# A nanobody against an RNA-binding protein: mutations across the interface

The target is an RNA-binding protein from Nitrospirota.

Target sequence: MCDLKAYVRKNGSEREELLLESVNQVRSEGDEVILRNLFGEEVRVRGLVREVSLVKSRLVVEQV

Starting nanobody sequence: QVQLVESGGGLVRTGGSLRLSCAASGSGSGIAVAKWYRQAPGLQREWIATILDEDTTSYASSVEGRFTGSRENEETVYLYLNNLEPEDTAVYYCEVIMSGEEEKYWGQGTQVTVSS

The two are predicted to dock like this:
């Protein structure tokens, strides 16, 4: 079961902020990353996916 | 100790507008992510909006185009409710994550009632 925590950080920043839990879908549309969780929450972030770790159950989007 | 204060609810007629506020205090780090939920009587709590920053906001399809979230500053976010319908009647809740944390903080909710 995919149950990822999605973090966001600004370009060039070391700080990650928890954006969405229980993420099971990640897709890209143009310059946006779209994250959707098991409960139907959907967040669109202009940026790029920089990390996906199934072992750590996390992903990171670098916001532009 | 972080405290959230929600306000702005009330009674309004169909087609009316309200502005809800969510204000955090007791931490020096400020709000990183704010989310709005609502719960109508007899229904499950429904996610309606996520506010990350001025350019990054997301909405449930049920409210998109009518509700607008915004950030006033690092401690306060708003939810503008426009073109309200009786089906929007619910208690509205704010959930925040403070910068540098993963702990979620919740408000007590503010009642919105939309009459015909």
């Amino acid at each position: 079961m995919c149950d990822l925590k999605a973090y966001v950080r600004k370009n060039g920043s070391e700080r990650e902020e928890l954006l969405l839990e229980s993420v099971n879908q990640v897709r890209s549309e143009g310059d946006e990353v779209i994250l959707r969780n098991l409960f139907g929450e959907e967040v669109r972030v202009r940026g790029l996916v920089r990390e996906v770790s199934l072992v750590k159950s996390r992903l990171v989007v670098e916001q532009v | 100790q972080v405290q959230l204060v929600e306000s702005g609810g009330g009674l309004v007629r169909t087609g009316g507008s309200l502005r809800l506020s969510c204000a955090a205090s007791g931490s020096g780090s400020g709000i990183a992510v704010a989310k709005w939920y609502r719960q109508a009587p007899g229904l499950q709590r429904e996610w309606i909006a996520t506010i990350l920053d001025e350019d990054t906001t997301s909405y449930a399809s049920s409210v998109e185009g009518r509700f607008t979230g915004s950030r006033e500053n690092e401690e306060t976010v708003y939810l503008y409710l426009n073109n309200l319908e009786p089906e929007d009647t619910a208690v509205y809740y704010c959930e925040v994550i403070m910068s540098g944390e993963e702990e979620k903080y919740w408000g007590q909710g503010t009642q919105v009632t939309v009459s015909s």

Every structure and every binding outcome below is computed; no affinity has been measured to support them.

## CDR1 and CDR3 near Leu18 and Leu19

Taken together, V33Y + I97V + G100R appears to disfavor binding strongly, according to the prediction. In the starting design, which is the first lead, Val33 in CDR1 rests against the target's Leu19. In CDR3, Ile97 touches the target's Leu18, and the backbone of Gly100 hydrogen-bonds to the target's Glu17. The model finds no dependable arrangement for the variant, so its new contacts cannot be read. Tyr33 and Arg100 are much larger than the residues they replace and may be hard to fit, but the three mutations are not separated. The starting design remains the current lead.

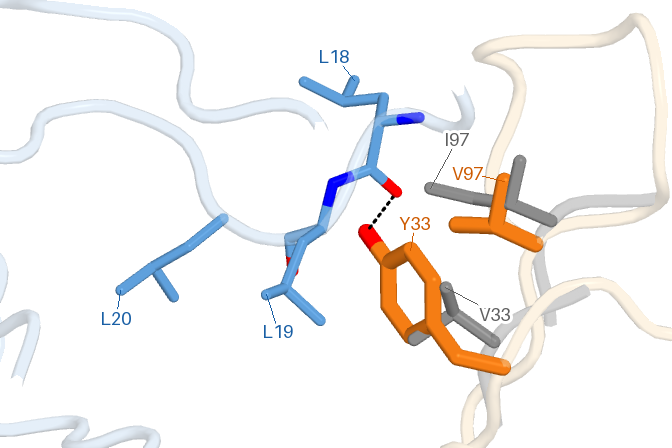
V33Y and I97V beside the target's Leu18, Leu19 and Leu20, with the old side chains in gray, the new ones in orange and the target's residues in blue. These views use one predicted model apiece and draw its polar contacts as dashes; some don't hold up in repeat predictions, and the text doesn't count them.

Where K35R + I97V + E102D is made, this binder's predicted affinity slips a long way. Position 35, in CDR1, is barely disturbed: Arg35 keeps Lys35's hydrogen bond to the backbone of the target's Leu19 and its salt bridge with the target's Glu41, and adds contact with Leu20. In CDR3, Val97 only grazes Leu18. Glu102 had a salt bridge with the target's Lys5, a hydrogen bond to Tyr7 and contact with Tyr7 and Leu18; Asp102 keeps only the contact with Tyr7. Both CDR3 replacements are shorter, and that lost reach probably matters. The lead is unchanged.

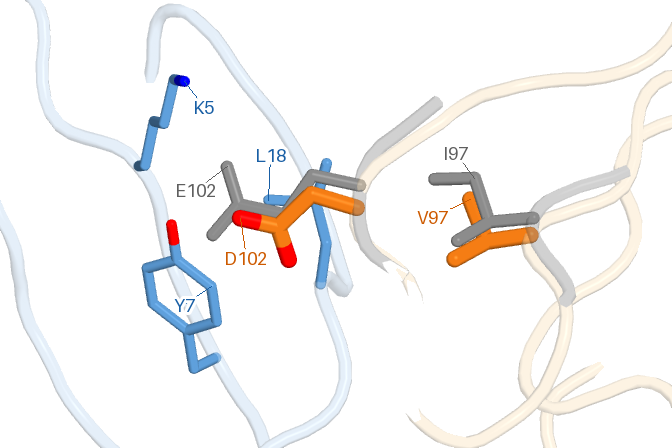
E102D and I97V beside the target's Lys5, Tyr7 and Leu18.

## CDR2 and CDR3 near Val43 and Glu17

Should T50A + L52R + S99M be adopted, the target is expected to be held more weakly. In CDR2, Thr50 sits against the target's Val43, which Ala50 scarcely reaches. Leu52 contacts the target's Val8; Arg52 turns instead to Leu19 and Val43 and hydrogen-bonds to Gln63. In CDR3, Ser99 hydrogen-bonds to the target's Arg15 and Glu17, while Met99 merely rests on Glu17. Nearby, Asp53 loses its hydrogen bond to Gln63 and Thr56 its contact with Val45. One likely factor is that nonpolar Met99 cannot replace serine's hydrogen bonds. The lead stays as it was.

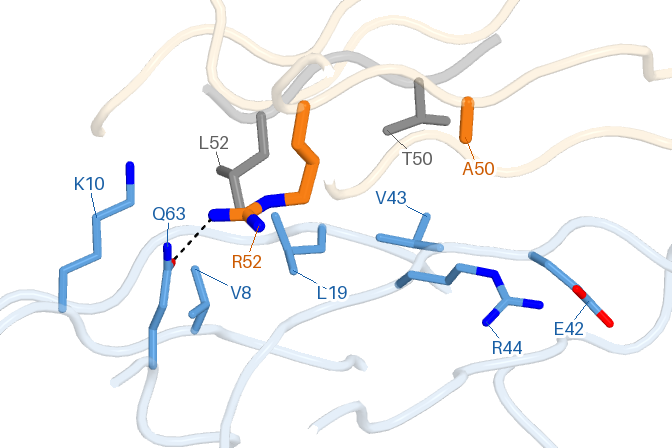
L52R and T50A beside target residues including Val8, Leu19, Val43 and Gln63.

Taken together, K35R + L52Q + T56R appears to disfavor binding by a wide margin in the prediction. Arg35 again keeps the hydrogen bond to Leu19's backbone and the salt bridge with Glu41. Gln52 gives up Val8 for Val43 and a hydrogen bond to the backbone of the target's Arg44. Thr56, also in CDR2, had touched Val45 and hydrogen-bonded to Gln63; Arg56 instead forms a salt bridge with the target's Glu32 and lies close to its Arg46. The whole binder shifts, and Val33 loses Leu19. Repulsion between Arg56 and Arg46 may contribute. The starting design is still the lead.

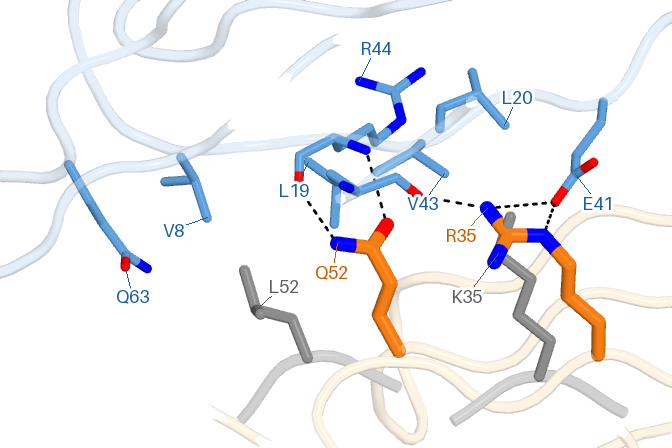
K35R and L52Q beside target residues including Val8, Leu19, Glu41 and Val43.

Where T57I + I97K + S99R is made, this binder's predicted affinity climbs. Position 57, in CDR2, has no steady contact with the target before or after. Lys97 keeps the contact with Leu18 that Ile97 made. Arg99 gives up serine's hydrogen bonds to Arg15 and Glu17 and only skims Glu17, while Ser58 in CDR2 gains contact with Val43. These contacts do not fully explain the gain; the added positive charge near the target's acidic Glu17 and Glu21 may help. All three mutations are carried forward, making this variant the current lead.

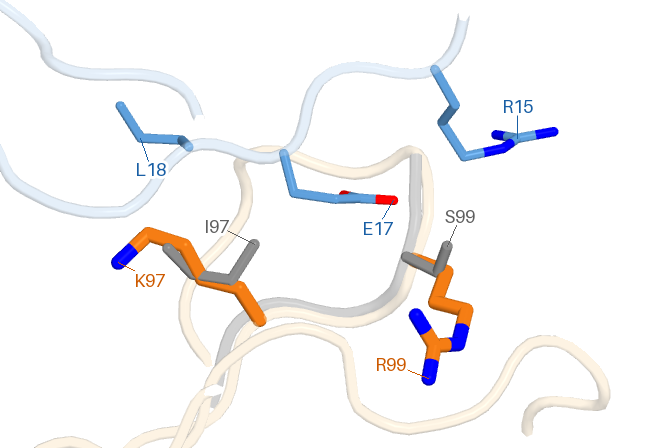
S99R and I97K beside the target's Arg15, Glu17 and Leu18.

Should T50R + M98Y + R99Y be adopted, the target is predicted to be held far more weakly. In the lead, Thr50 rests on Val43, while Met98 and Arg99 in CDR3 only brush Glu17. No reliable placement emerges for the variant, so the fate of those contacts is unknown. Arg50 is much bulkier than threonine and may not fit against Val43, though either tyrosine could also be involved. The lead does not change.

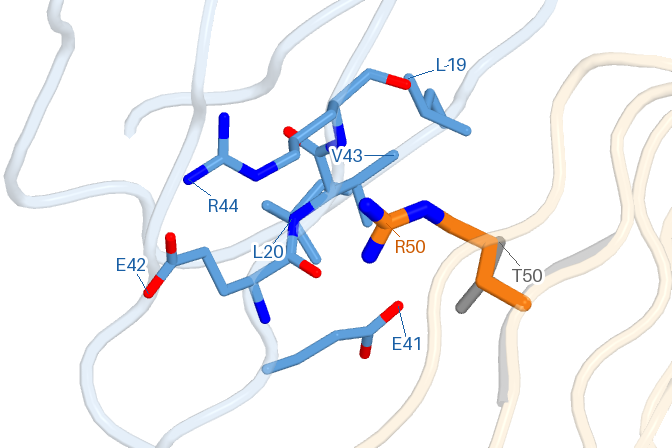
T50R, laid onto the earlier design's pose, beside target residues including Leu19, Glu41, Glu42 and Val43.

Taken together, L52I + D53G + R99Y appears to disfavor binding heavily, on the model's estimate. Ile52 moves from Val8 to Leu19. Asp53, in CDR2, had a salt bridge with the target's Lys10 and a hydrogen bond to Gln63; Gly53 has neither. Tyr99 does gain firmer contact with Glu17, but Thr56 loses Val45 and Glu102 no longer rests on Tyr7. The missing negative charge opposite Lys10 is a plausible cause, though not an isolated one. The lead holds.

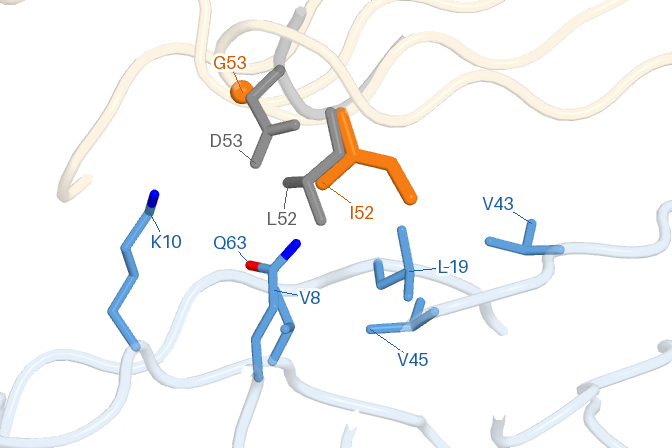
L52I and D53G beside target residues including Val8, Lys10, Leu19 and Gln63.

## All three loops across the target's strands

Where V33Y + S58T + R99N is made, this binder's predicted affinity slips. Two of the new residues gain contacts: Tyr33 touches Leu18 and Leu19 and hydrogen-bonds to Leu18's backbone, while Thr58 keeps serine's hydrogen bond to Arg44's backbone and spreads over Glu42, Val43 and Arg44. Asn99 makes only faint contact with Lys10 and Glu17. Elsewhere, Glu102 loses both its hydrogen bond to and its contact with Tyr7, and Thr56 leaves Val45. Losing Arg99's positive charge near Glu17 may also count against the variant. The previous lead is retained.

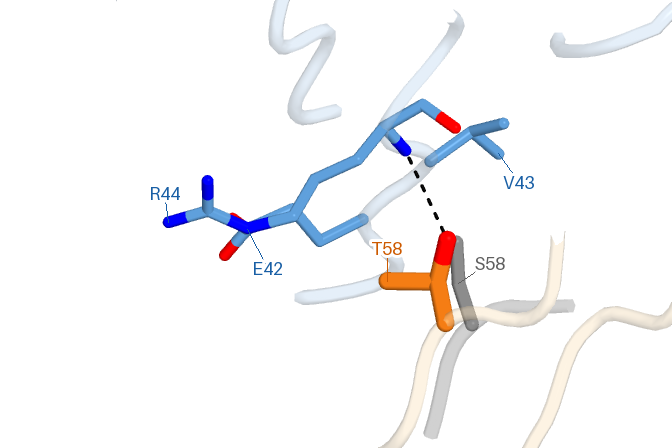
S58T beside the target's Glu42, Val43 and Arg44.

Should A32G + T56V + E102D be adopted, the target is expected to be held more weakly. Ala32, in CDR1, sits against Glu17, which Gly32 just grazes. Val56 keeps Val45 but loses the hydrogen bond to Gln63. Asp102 keeps Leu18 but loses the salt bridge with Lys5 and both interactions with Tyr7, and the framework residue Trp47 loses contact with Glu42. Aspartate is shorter than glutamate, which probably explains its lost reach here. The share of each mutation in the outcome remains open, and the lead stands.

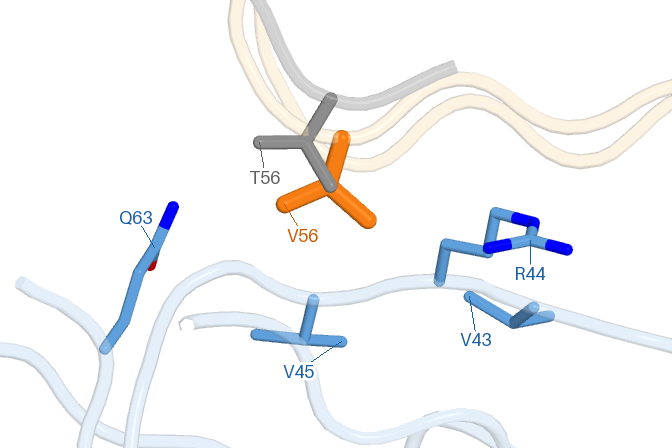
T56V beside the target's Val43, Arg44, Val45 and Gln63.

Taken together, S58R + R99I + G100N appears to disfavor binding severely in the prediction. The lead has Ser58 against Val43 and hydrogen-bonded to Arg44's backbone, Arg99 near Glu17, and Gly100 hydrogen-bonded to Glu17 through its own backbone. The variant's placement is too uncertain to show what replaces them. Arg58 would bring positive charge toward the target's Arg44, a possible source of repulsion. None of the mutations is kept.

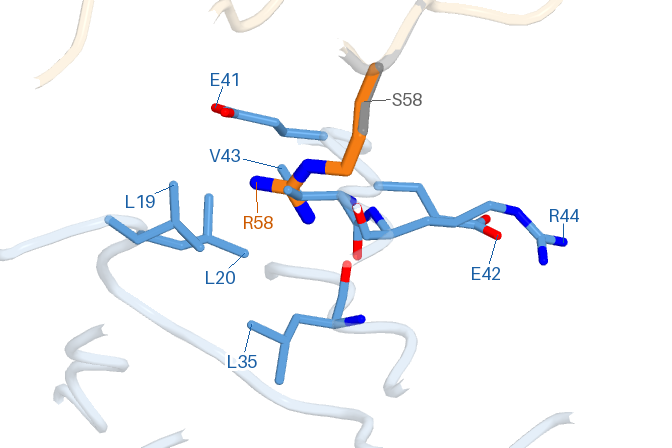
S58R, laid onto the earlier design's pose, beside target residues including Glu41, Glu42, Val43 and Arg44.

Where K35L + T56I + K97H is made, this binder's predicted affinity slips sharply. At stake are Lys35's salt bridge with Glu41 and hydrogen bond to Leu19's backbone, Thr56's contact with Val45 and hydrogen bond to Gln63, and Lys97's contact with Leu18. The model cannot settle on a complex, so none of these can be followed. Uncharged Leu35 could not form a salt bridge with Glu41, which may be part of the problem. The lead remains in place.

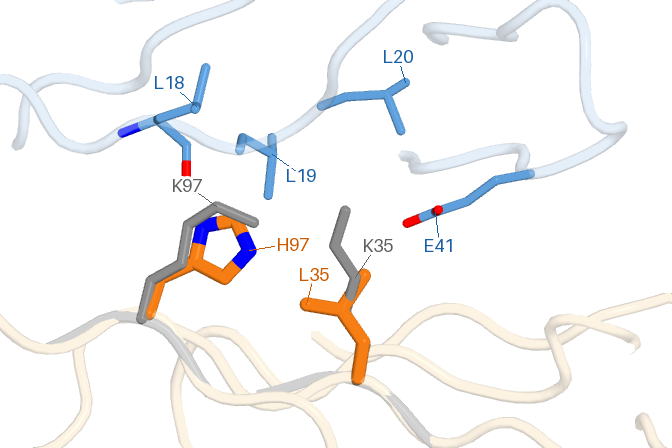
K35L and K97H, laid onto the earlier design's pose, beside the target's Leu18, Leu19, Leu20 and Glu41.

Should V33Q + D53W + E101Y be adopted, the target is predicted to be held much more weakly. Val33 faces Leu19, Asp53 pairs with Lys10 and Gln63, and Glu101 in CDR3 comes only lightly against Glu17. Again the predicted complex is too unsure for its contacts to be trusted. Trp53 has no negative charge to offer Lys10, a likely but unproven contributor. The lead is not replaced.

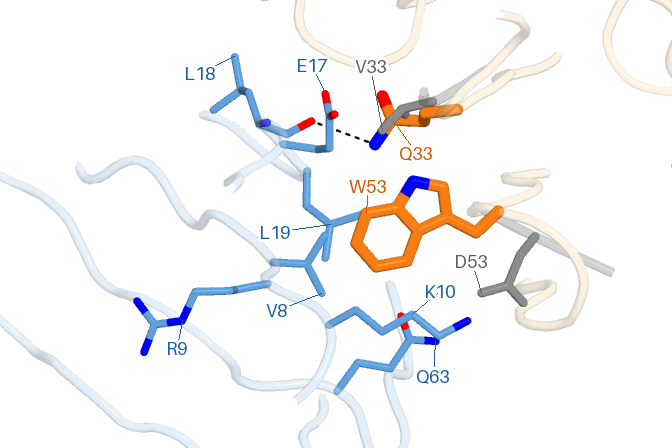
D53W and V33Q beside target residues including Val8, Lys10, Leu19 and Gln63.

Taken together, A32M + L52K + R99K appears to disfavor binding strongly, by the model's reckoning. Before the change, Ala32 touches Glu17, Leu52 touches Val8, and Arg99 skims Glu17. Afterward there is no trustworthy pose to compare. R99K keeps the positive charge, whereas L52K puts a charge where a nonpolar side chain had met Val8, which may be unfavorable. The lead carries on unchanged.

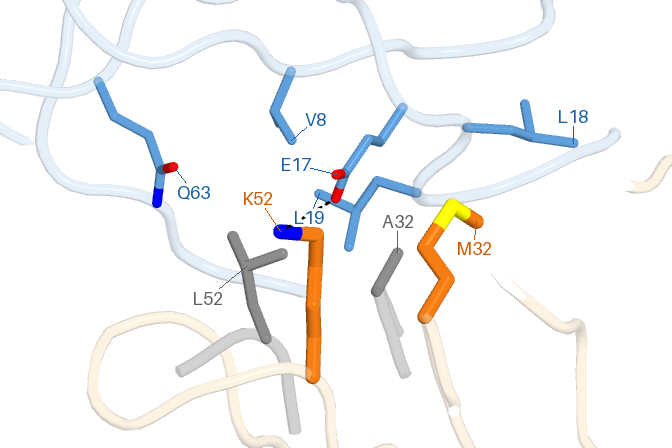
L52K and A32M beside target residues including Val8, Glu17, Leu18 and Leu19.

## Charged contacts around Lys5, Lys10 and Glu21

Where D53A + G100A + K104Q is made, this binder's predicted affinity slips greatly. Asp53 forms a salt bridge with Lys10, and Lys104 in CDR3 forms one with the target's Glu21; between them along the chain, Gly100's backbone hydrogen-bonds to Glu17. The model gives no firm position for the variant. Neither Ala53 nor Gln104 carries a charge, so both salt bridges would be unavailable, a reasonable though partial explanation. The lead is kept.

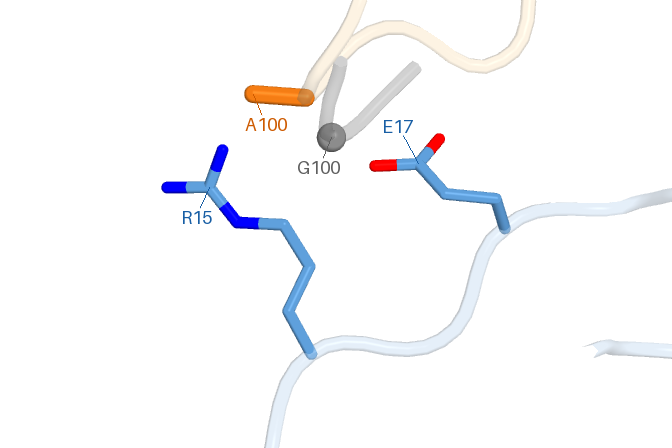
G100A beside the target's Arg15 and Glu17.

Should A32P + T56P + E102R be adopted, the target is expected to be held far more weakly. Ala32 meets Glu17, Thr56 meets Val45 and Gln63, and Glu102 serves Lys5, Tyr7 and Leu18. What becomes of these contacts is unclear, since the variant has no well-defined pose. Arg102 would set positive charge against Lys5 where there had been attraction, which may weigh heavily. The lead is unaltered.

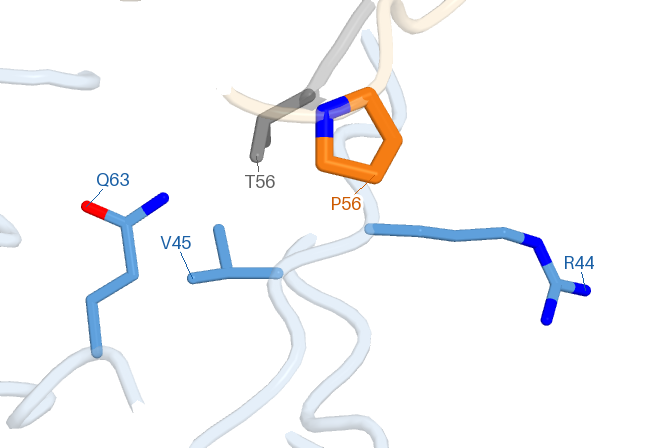
T56P, laid onto the earlier design's pose, beside the target's Arg44, Val45 and Gln63.

Taken together, A32G + D55E + K97R appears to favor binding, according to the prediction. Gly32 has only faint contact with Glu17, and position 55, in CDR2, has no steady contact before or after. Arg97 keeps Leu18 and adds a salt bridge with Glu21, while Lys104 gives up its own salt bridge with that residue. Arg99 also gains contact with Arg15. Arginine's ability to combine the Leu18 contact with charge pairing is a plausible benefit, though the variant does not isolate it. All three mutations are carried forward, and this variant becomes the current lead.

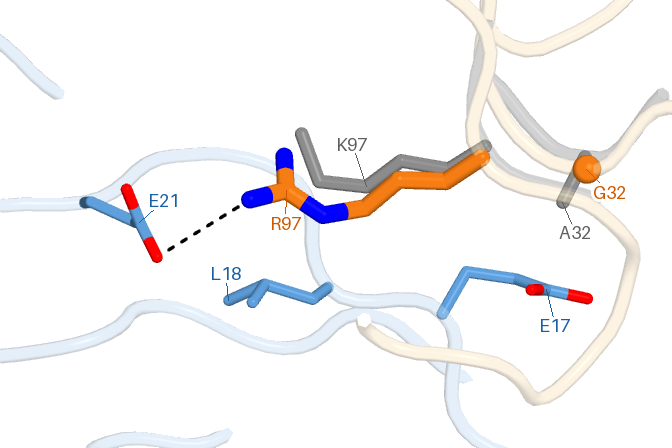
K97R and A32G beside the target's Glu17, Leu18 and Glu21.

Where K35N + D53Q + R99Q is made, this binder's predicted affinity slips by a large amount. Asn35 has no steady contact, so the links to Leu19 and Glu41 are gone. Gln53 keeps the hydrogen bond to Gln63 but not the salt bridge with Lys10. Gln99 hydrogen-bonds to Arg15. Arg97 exchanges its salt bridge with Glu21 for hydrogen bonds to the backbones of Leu18 and Leu19, and Lys104 pairs with Glu21 again. The loss of charge at 35 and 53 probably outweighs these gains. The lead survives.

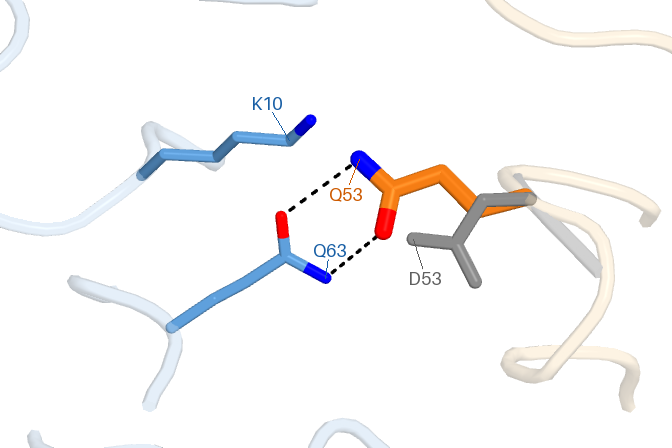
D53Q beside the target's Lys10 and Gln63.

Should T56E + R99F + G100F be adopted, the target is predicted to be held far more weakly. The lead's Thr56 contacts Val45 and Gln63, Arg99 rests on Arg15 and Glu17, and Gly100's backbone hydrogen-bonds to Glu17. No convincing pose shows what the variant does instead. Two bulky aromatic rings side by side may crowd this part of CDR3, but Glu56 is also untested alone. The lead is unchanged.

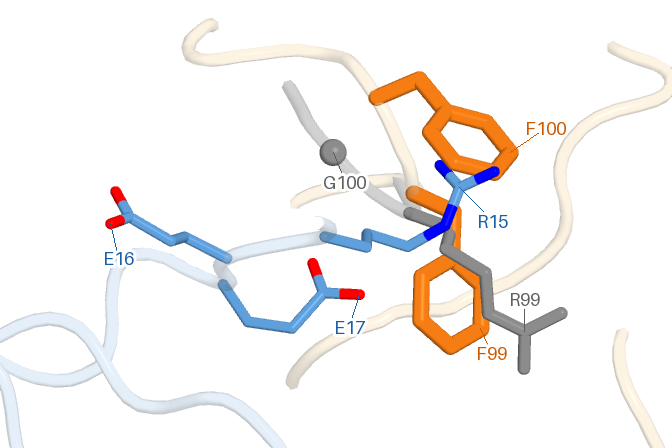
G100F and R99F, laid onto the earlier design's pose, beside the target's Arg15, Glu16 and Glu17.

Taken together, G32N + R97K + E102G appears to disfavor binding markedly in the prediction. Asn32 gains contact with Glu17 and a hydrogen bond to Leu18's backbone, and Lys97 keeps both the Leu18 contact and the Glu21 salt bridge. Gly102, however, loses everything Glu102 had with Lys5, Tyr7 and Leu18. Farther away, Lys35 loses its hydrogen bond to Leu19's backbone and Asp53 its salt bridge with Lys10. Glycine has no side chain with which to replace glutamate's contacts, the likeliest reason here. The mutations are not carried forward.

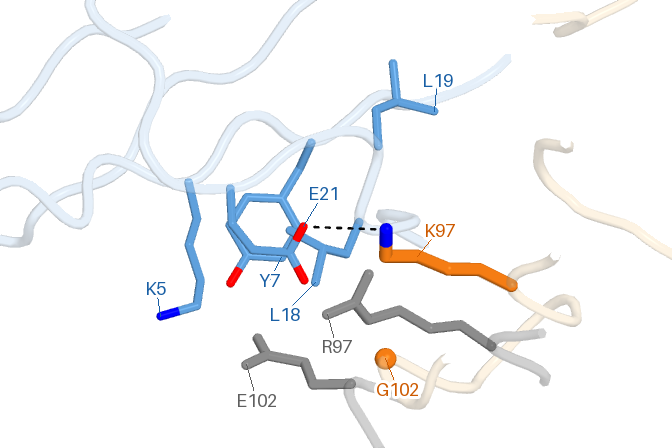
R97K and E102G beside the target's Lys5, Tyr7, Leu18, Leu19 and Glu21.

## The complex as a whole

The best design overall is the variant that introduced A32G + D55E + K97R on top of T57I + I97K + S99R. Relative to the start it carries A32G, D55E, T57I, I97R and S99R, and it is predicted to bind better than the starting design.

Final nanobody sequence: QVQLVESGGGLVRTGGSLRLSCAASGSGSGIGVAKWYRQAPGLQREWIATILDEETISYASSVEGRFTGSRENEETVYLYLNNLEPEDTAVYYCEVRMRGEEEKYWGQGTQVTVSS

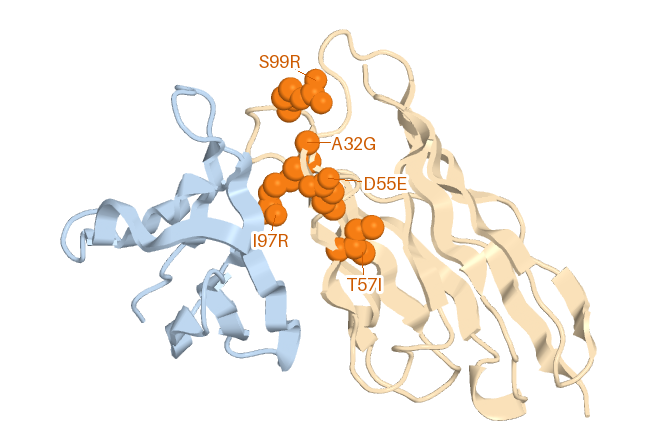
The whole final complex, with the target in pale blue, the binder in pale orange and the side chains that differ from the start as orange spheres.

## What this target wants from a binder

The predictions favor a binder that matches the target's charges around a nonpolar center. Position 102 wants glutamate, long and negative, to reach Lys5 and Tyr7; every variant with aspartate, glycine or arginine there fares worse, always alongside other mutations. Position 53 wants aspartate for Lys10 and Gln63, and position 35 a long, positive side chain for Glu41 and Leu19's backbone. Arginine preserves those contacts at 35, but only in variants that lose for reasons not isolated.

At 97, a long, positive side chain that also lies along Leu18 looks best, with arginine in the final design. Arginine at 99 is favored as well, although its contacts explain little of the gain. Gly100 is best left alone: arginine, asparagine, alanine and phenylalanine all appear in losing variants without a dependable pose.

Nonpolar Val33 and Leu52 suit Leu19 and Val8, and compact, polar Thr50, Thr56 and Ser58 suit the stretch from Val43 to Val45 and Gln63. Larger or charged replacements at these CDR2 positions are best avoided, a cautious lesson because none was tried alone. Local gains are also no guarantee: Tyr33 and Thr58 both add contacts in a variant that is still predicted to bind less well.